# Mutating a minibinder against a Pseudanabaena nucleotidyltransferase domain

The target was a polymerase beta nucleotidyltransferase domain-containing protein from Pseudanabaena. Its site included acidic residues (Asp48, Asp50, Glu78, Glu86, Asp89), helical aromatics (Trp70, Phe71, Tyr74) and an aliphatic patch (Ile99, Leu100, Val103).

Target sequence: MSEIINTPNRPLSELKQLVPNLVQEIPFLKLLILFGSRSTEQNHEDSDYDFALIYDREIYQDWKTKGGSWFGLYSIFENIFELPNEAVDLVDLNRCSEILAHVIACDGKLLYEKRSGEYDEFLKRSLMSHEQTKKMRQEQRQSLERKLQMLGV

Starting 86-residue binder: MSRASRLLRRAVKQAIKRAEILGAPLDFTEEELRIYERLQEIFANGDDPVDFAADPENFDFIGRYANHAPDNVEELRRQIERERRR

Here is the predicted structure of the unmutated complex.
């Protein structure tokens, strides 16, 4: 019995060729990054595609008042990149945690920037040293411990 | 599978992956660990998460670790409520 391939393999070059079609559908897009296993070529046959977005907030909010929604973007990405249902993961880089942005900056590959330098600015803002990530995790742990002590746990 | 179930399965997958990225399981409370392990089972088995996520504590966990903005979390909750009323 042959195995069923759940998600087609779309190499980076093929994704880049489709980006102009995506931009026509979502003109608020400023930066698009592929990250995760598909960007590091450590993917499995059922791995999803992890995309991270920076967008113009005013244009995005206007688009939402006209019926758009964050969850509507999944269908747009699936249609444009010809990916099956549940194969797309989207990260809102305008509103994500610092450590998640750091991981995306480390592993990500650029698919689109509206203006030259936006990717470099993202990298400068988002890359942290190993000491910074360790300190942040320690602070999160200490904050949780203080909350638990207040609750008598 | 319904639209709400599909969105929720994506959110469950995201929550599992992002909790791992954050290193958060090392610091989970007993209740958080129980929720996390159940989500892993639900996702691995291909089960529909809708009934599990209807519990407010389980839903809050999913939203927190899927890293969704508050307005997106509220939209997802409304879609789950619509699905369960049908």
């Amino acid at each position: 019995m042959s195995e069923i391939i759940n998600t087609p393999n779309r190499p980076l070059s093929e994704l880049k060729q489709l980006v102009p079609n995506l931009v026509q559908e979502i003109p608020f897009l400023k930066l698009l990054i592929l990250f995760g296993s598909r960007s590091t070529e450590q993917n499995h046959e059922d791995s999803d595609y992890d995309f991270a977005l920076i967008y113009d907030r005013e244009i995005y909010q206007d688009w939402k008042t006209k019926g758009g929604s964050w969850f509507g973007l999944y269908s747009i990405f699936e249609n444009i990149f010809e990916l099956p249902n549940e194969a797309v993961d989207l990260v809102d880089l305008n509103r994500c945690s610092e450590i998640l942005a750091h991981v995306i900056a480390c592993d990500g590959k650029l698919l689109y920037e509206k203006r030259s330098g936006e990717y470099d600015e993202f990298l400068k803002r988002s890359l942290m040293s190993h000491e910074q990530t360790k300190k942040m995790r320690q602070e999160q742990r200490q904050s949780l411990e203080r909350k638990l002590q207040m609750l008598g746990v | 599978m319904s639209r709400a179930s599909r969105l929720l399965r994506r959110a469950v997958k995201q929550a599992i992956k992002r909790a791992e990225i954050l290193g958060a399981p090392l610091d989970f409370t007993e209740e958080e660990l129980r929720i996390y392990e159940r989500l892993q089972e639900i996702f691995a088995n291909g089960d529909d998460p809708v009934d599990f996520a209807a519990d407010p504590e389980n839903f809050d966990f999913i939203g927190r670790y899927a890293n969704h903005a508050p307005d997106n979390v509220e939209e997802l909750r409304r879609q789950i409520e619509r699905e369960r009323r049908r």

All structures and binding changes were computed, and none was measured experimentally. Each round mutated the best design so far, called the parent. Mutated residues belong to the binder, and their contact partners to the target.

## Round 1: Arg9 to Leu, Asn72 to Trp

Arg9 in helix 1 paired with target Glu86, and Asn72 in helix 5 lay against Trp70 and Phe71. The parent was predicted to remain the better binder. The variant could not be placed reliably; a lost salt bridge or tryptophan's bulk may have been responsible.

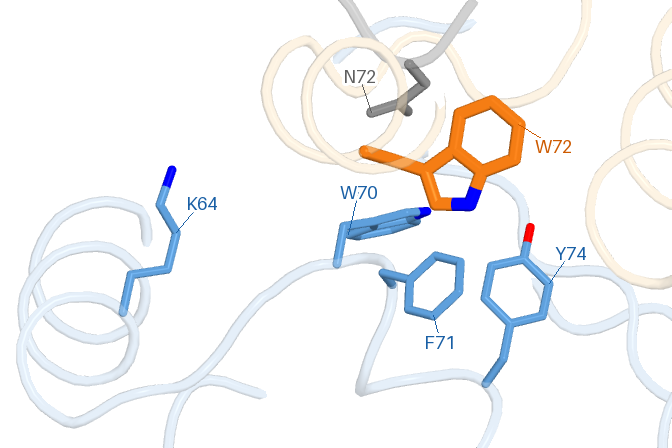
Asn72 to Trp near target Trp70 and Phe71, with the old side chain gray, the new orange and the target blue. Dashes in these pictures mark polar contacts in a single prediction; the text follows the consensus of the predictions, so the two can differ.

## Round 2: Arg10 to Trp, Leu22 to Tyr, His68 to Trp

Arg10 contacted target Tyr74, Glu78 and Asn85, Leu22 touched Ile99, and loop residue His68 touched Phe71. The predicted effect on binding was strongly detrimental. No dependable complex emerged, perhaps because the large rings crowded the interface.

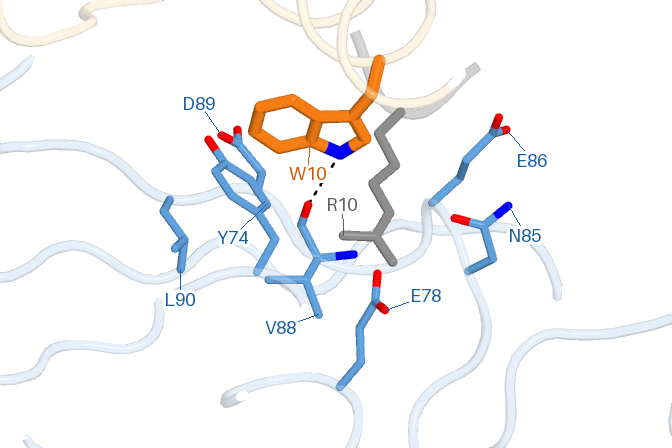
Arg10 to Trp near target Tyr74 and Glu78.

## Round 3: Arg10 to Met, Ile21 to Val, Asp27 to Asn

Arg10 had those same partners, Ile21 met target Val103, and loop residue Asp27 grazed Leu144. Engineered into the parent, the mutations roughly preserved predicted binding and were not kept. Met10 retained only Tyr74, Val21 added Leu100, and Asn27 hydrogen-bonded to Ser143, so gains may have offset losses.

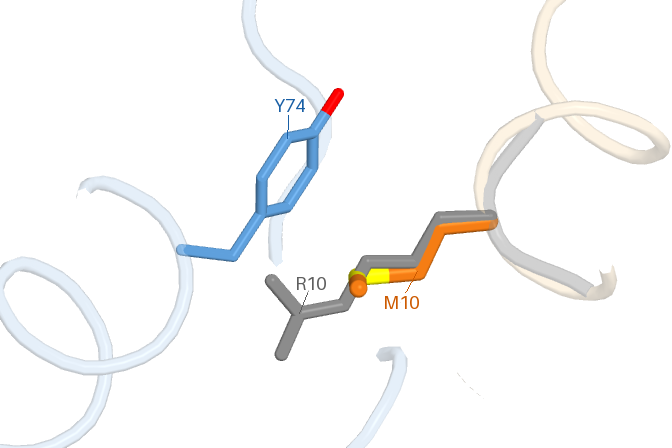
Arg10 to Met beside target Tyr74.

## Round 4: Gln14 to Lys, Asn67 to Phe

Gln14 hydrogen-bonded to target Tyr74 and Asp89, while loop residue Asn67 touched Cys96. Following these mutations, the design was expected to bind much more weakly. Its placement was uncertain, leaving the cause unresolved.

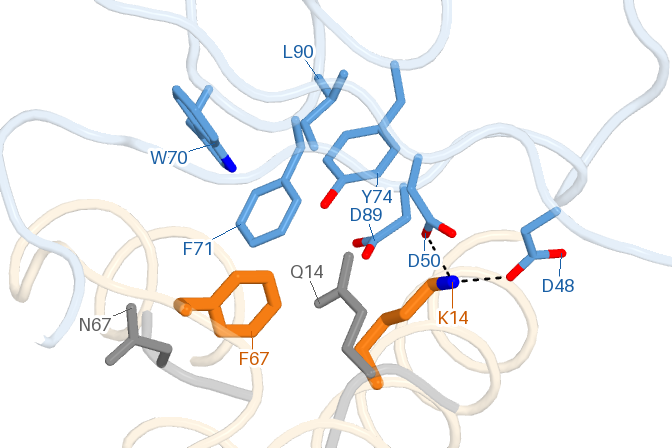
Gln14 to Lys and Asn67 to Phe, with target Phe71, Tyr74 and Asp89.

## Round 5: Asp27 to Asn, His68 to Tyr

Asp27 lay at the edge of target Leu144, and His68 rested on Phe71. The modelled consequence for complex formation was a gain, making this variant the parent. Tyr68 reached both Trp70 and Phe71, while Asn27 had no stable partner. Broader aromatic packing plausibly helped, although neither mutation was tested alone.

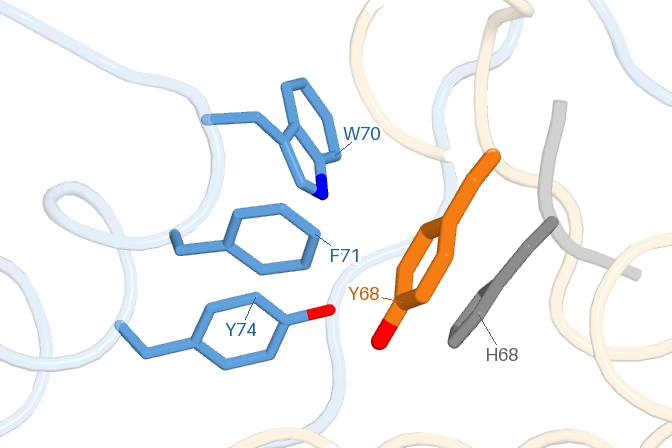
His68 to Tyr beside target Trp70, Phe71 and Tyr74.

## Round 6: Leu22 to Phe, Asn72 to Gln

Leu22 contacted target Ile99 and Leu100, and Asn72 contacted Trp70 and Phe71. The variant approximately matched the parent in predicted binding and was set aside. Both replacements kept those partners. Gln72 added a hydrogen bond to Asp92, but Asn67 lost its own and Tyr68 left Trp70, suggesting an even trade.

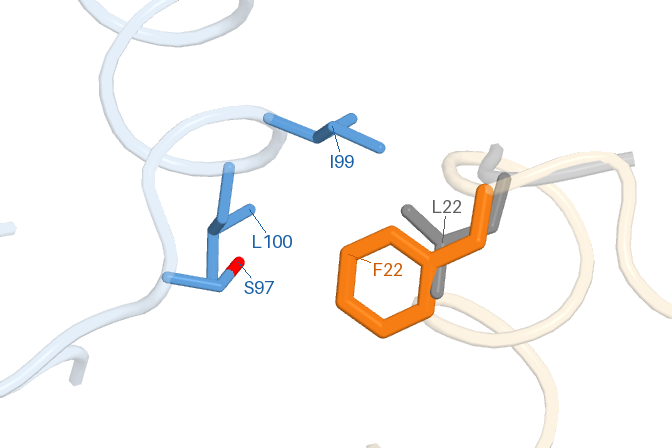
Leu22 to Phe beside target Ile99 and Leu100.

## Round 7: Gln14 to Glu, Asn45 to Asp, Asn72 to Val

Gln14 contacted target Tyr74 and Asp89, Asn45 in helix 2 had no regular partner, and Asn72 met Trp70 and Phe71. The computed effect was favorable, and all three mutations were carried forward. Glu14 added a hydrogen bond to the Leu90 backbone, Val72 kept the aromatic contacts, and Asp45 remained unengaged. Valine may have suited the rings better than an amide, while the binder's Lys13 and Lys17 may have offset repulsion between Glu14 and Asp89.

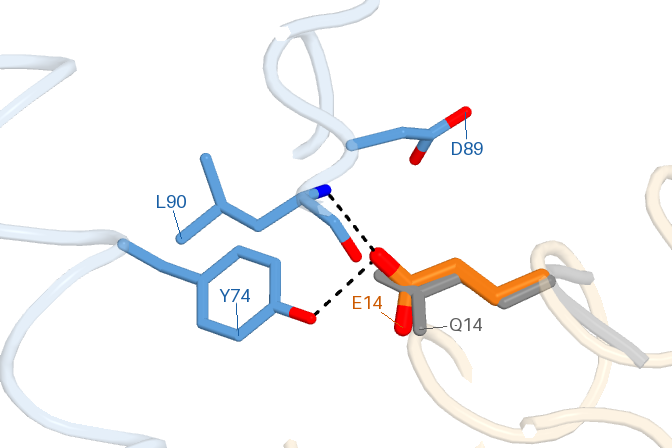
Gln14 to Glu among target Tyr74, Asp89 and Leu90.

## Round 8: Arg18 to Lys, Leu22 to Phe, Leu33 to Phe

Arg18 hydrogen-bonded to the target's Leu90 backbone and lay across Val91 and Leu100. Leu22 touched Ile99, and Leu33 in helix 2 brushed Lys147. Introduced into the parent, the mutations greatly loosened predicted binding. The binder shifted, and none of the replacements held a contact. Phe22 had been tolerated in round 6, so Lys18 or Phe33 seemed likelier causes.

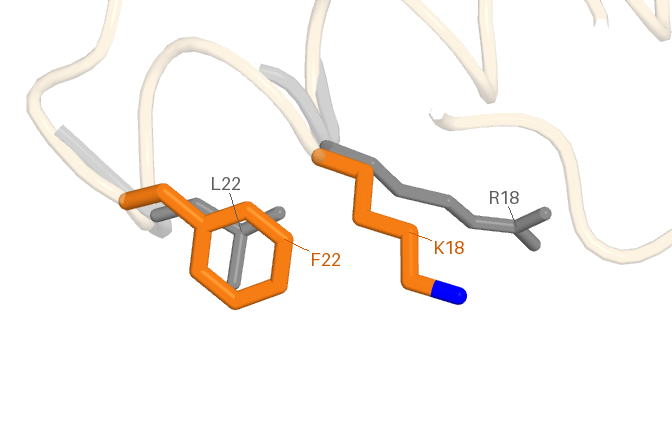
Arg18 to Lys and Leu22 to Phe, with no target residue close enough to draw.

## Round 9: Lys17 to Leu, Ile21 to Tyr

Lys17 formed salt bridges with target Asp48, Asp50 and Asp89, while Ile21 met Leu100 and Val103. After these changes, modelled binding was far weaker. The binder sat differently, with Leu17 against Phe71 and Tyr74 and Tyr21 disengaged. Removing the charge that faced the aspartates probably contributed.

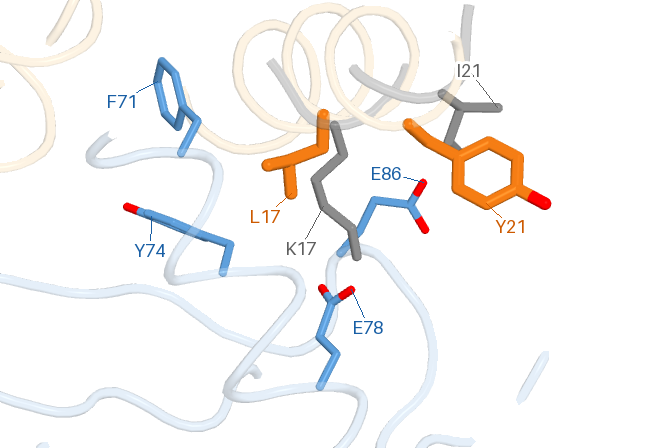
Lys17 to Leu and Ile21 to Tyr, with target Phe71 and Tyr74.

## Round 10: Glu30 to Gln, Phe59 to Leu

Neither Glu30 in helix 2 nor Phe59 in helix 4 consistently touched the target. The predicted result was a gain in binding, and the variant became the parent. Neither replacement made a steady contact, and small changes elsewhere, including Leu22 reaching Leu100, did not clearly explain the improvement.

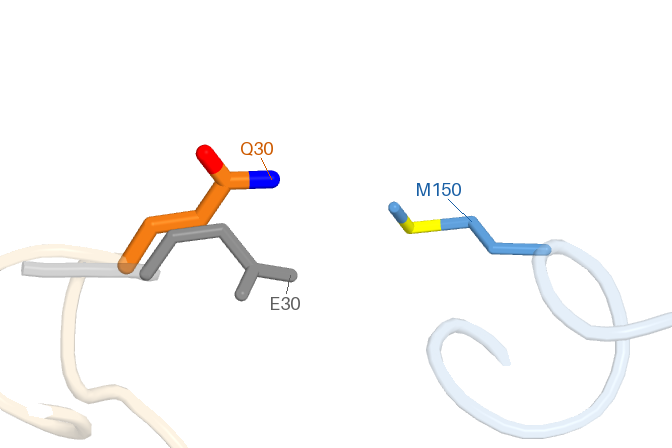
Glu30 to Gln near target Met150.

## Round 11: Arg18 to Val, Ala69 to Met, Glu75 to Lys

Arg18 paired with target Asp50 and covered Val91 and Leu100; Ala69 touched Arg95, and Glu75 touched Phe71. The parent was predicted to be much the better binder. No reliable arrangement was found, possibly because valine lacked arginine's reach and charge.

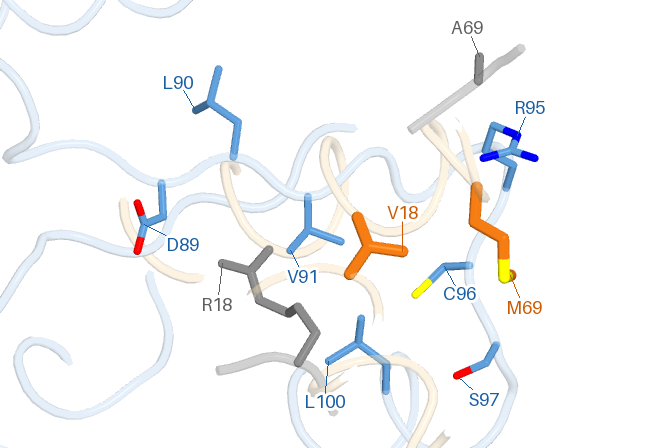
Arg18 to Val and Ala69 to Met, with target Val91, Arg95 and Leu100.

## Round 12: Glu14 to Arg, Leu22 to Gln

Glu14 hydrogen-bonded to target Tyr74 and Leu90 beside Asp89, and Leu22 met Ile99 and Leu100. The computed effect was highly unfavorable. Arg14 paired with Asp89, but Lys13 lost that salt bridge and Arg18 switched from Asp50 to Asp89. Gln22 kept its partners and hydrogen-bonded to Ser97. Competition among positive charges, or an amide on the aliphatic patch, could explain the loss.

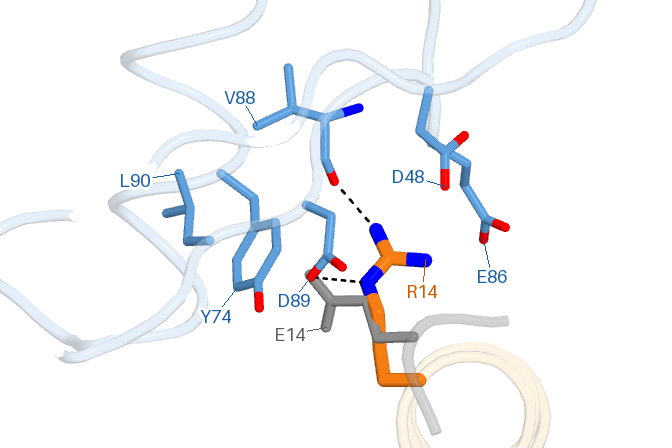
Glu14 to Arg near target Tyr74, Val88 and Asp89.

## Round 13: Pro70 to Glu, Leu76 to Glu

In helix 5, Pro70 skimmed target Arg95 and Leu76 packed against Phe71. Built into the parent, the glutamates sharply weakened predicted binding. The complex was poorly defined; a carboxylate at 76 probably suited the aromatic ring less than leucine.

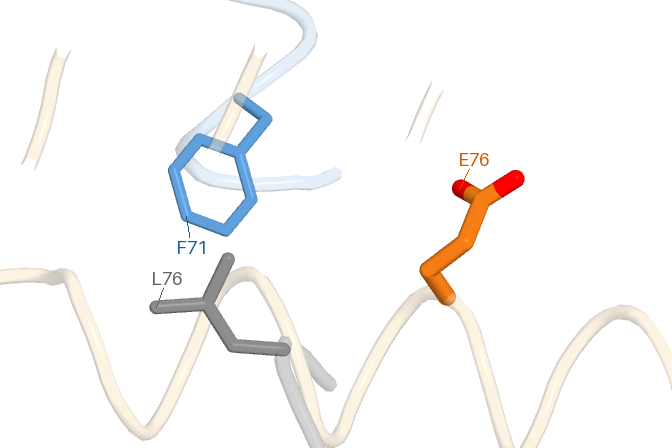
Leu76 to Glu beside target Phe71.

## Round 14: Ile21 to Pro, Leu22 to Ile, Glu75 to Phe

Ile21 and Leu22 covered the target's aliphatic patch, and Glu75 touched Phe71. With these mutations, the design was expected to bind far more weakly. The binder moved: Pro21 lost contact, Ile22 kept Ile99 but not Leu100, and Phe75 stayed on Phe71. Proline may have distorted helix 1.

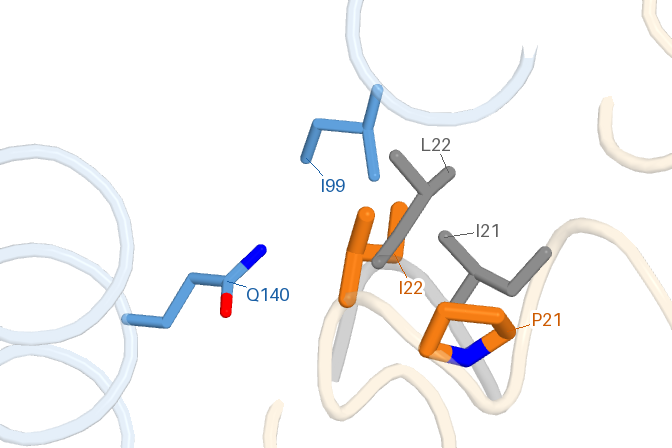
Leu22 to Ile and Ile21 to Pro, with target Ile99 and Gln140.

## Round 15: Lys13 to Arg, Leu26 to Val, Asn67 to Ser

Lys13 paired with target Asp48 and Asp89, Leu26 touched Gln140, and Asn67 hydrogen-bonded to the Asp92 and Arg95 backbone. The modelled consequence was a large loss of binding. In a different orientation, Arg13 kept both salt bridges while Val26 and Ser67 disengaged, perhaps being too short.

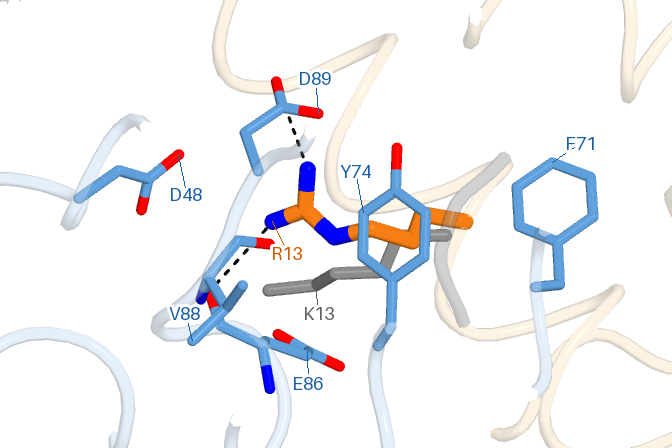
Lys13 to Arg among target Asp48, Tyr74 and Asp89.

## Round 16: Asp71 to Gln, Leu76 to Tyr

Asp71 formed a salt bridge with target Lys64, and Leu76 touched Phe71. The parent far outperformed this variant in predicted binding. No trustworthy placement resulted; the lost charge or added bulk might have been responsible.

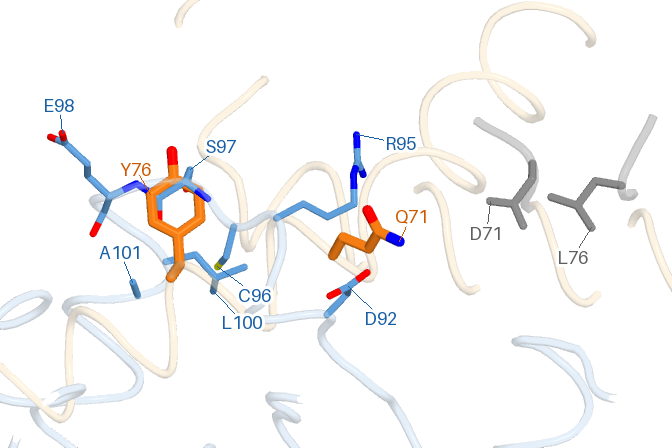
Leu76 to Tyr and Asp71 to Gln, with target Asp92, Arg95 and Leu100.

## Round 17: Arg10 to Glu, Lys13 to His

Arg10 paired with target Glu78, and Lys13 with Asp48 and Asp89. The predicted effect was severely detrimental, and the complex was uncertain. Neutral Met10 had been tolerated in round 3, suggesting repulsion from Glu10 or the loss of Lys13's charge.

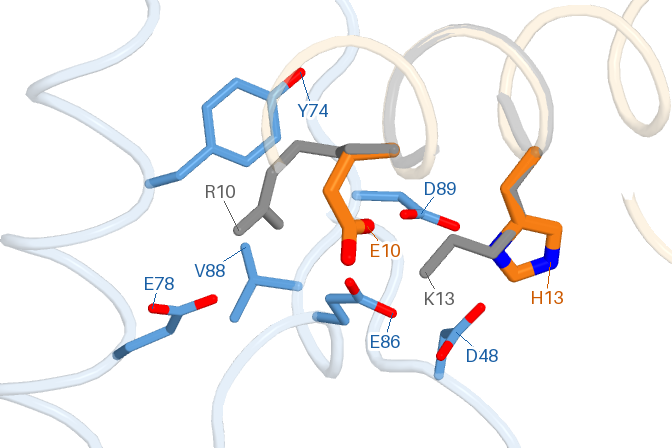
Arg10 to Glu and Lys13 to His, with target Asp48, Glu78 and Asp89.

## Round 18: Asn27 to Asp, Tyr68 to Val, Ala69 to Asp

Asn27 hydrogen-bonded to target Ser143, Tyr68 lay against Phe71, and Ala69 touched Arg95. Placed in the parent, these mutations greatly reduced predicted binding. No credible complex formed. The starting design had accommodated Asp27, pointing tentatively to the lost ring or to Asp69.

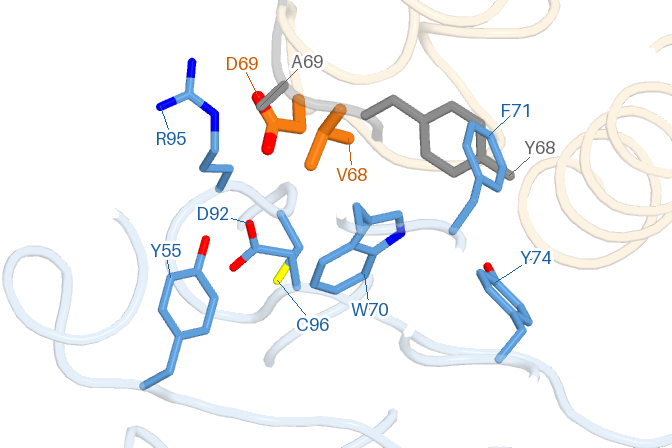
Tyr68 to Val and Ala69 to Asp, with target Trp70, Phe71 and Arg95.

## Final design

The best design came from round 10 and included the mutations of rounds 5 and 7. It was predicted to bind far better than the start, with a confidently modelled interface.

Final sequence: MSRASRLLRRAVKEAIKRAEILGAPLNFTQEELRIYERLQEIFADGDDPVDFAADPENLDFIGRYANYAPDVVEELRRQIERERRR

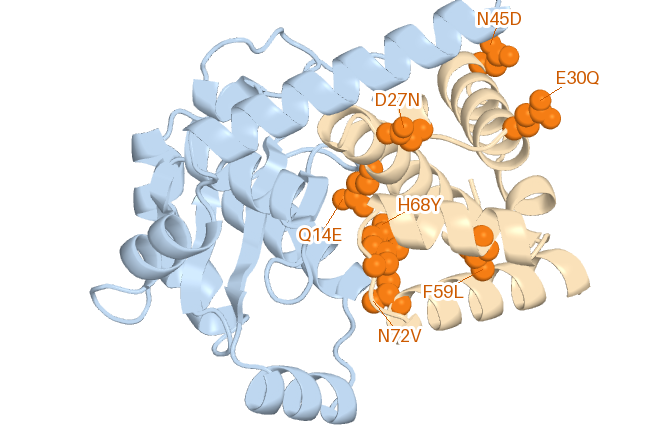
The final complex, with target pale blue, binder pale orange and mutated side chains as orange spheres.

## What the target wants from a binder

The predictions favored a basic face on binder helix 1, with Lys13, Lys17 and Arg18 meeting target Asp48, Asp50 and Asp89, and Arg9 and Arg10 meeting Glu86 and Glu78. Position 14 fared best in designs with glutamate, despite its acidic neighbor. Positions 21 and 22 suited hydrophobic side chains against Ile99, Leu100 and Val103.

Around target Trp70 and Phe71, the models favored binder Leu7, Tyr68, Val72 and Leu76, supported by Asn67 bonding to the target backbone and Asp71 pairing with Lys64.

They disfavored designs with a positive charge at 14, replacements at 13, 17, 18, 67 or 76, proline at 21, or tryptophan at the interface. Because mutations always came in groups, these single-position preferences remained inferences.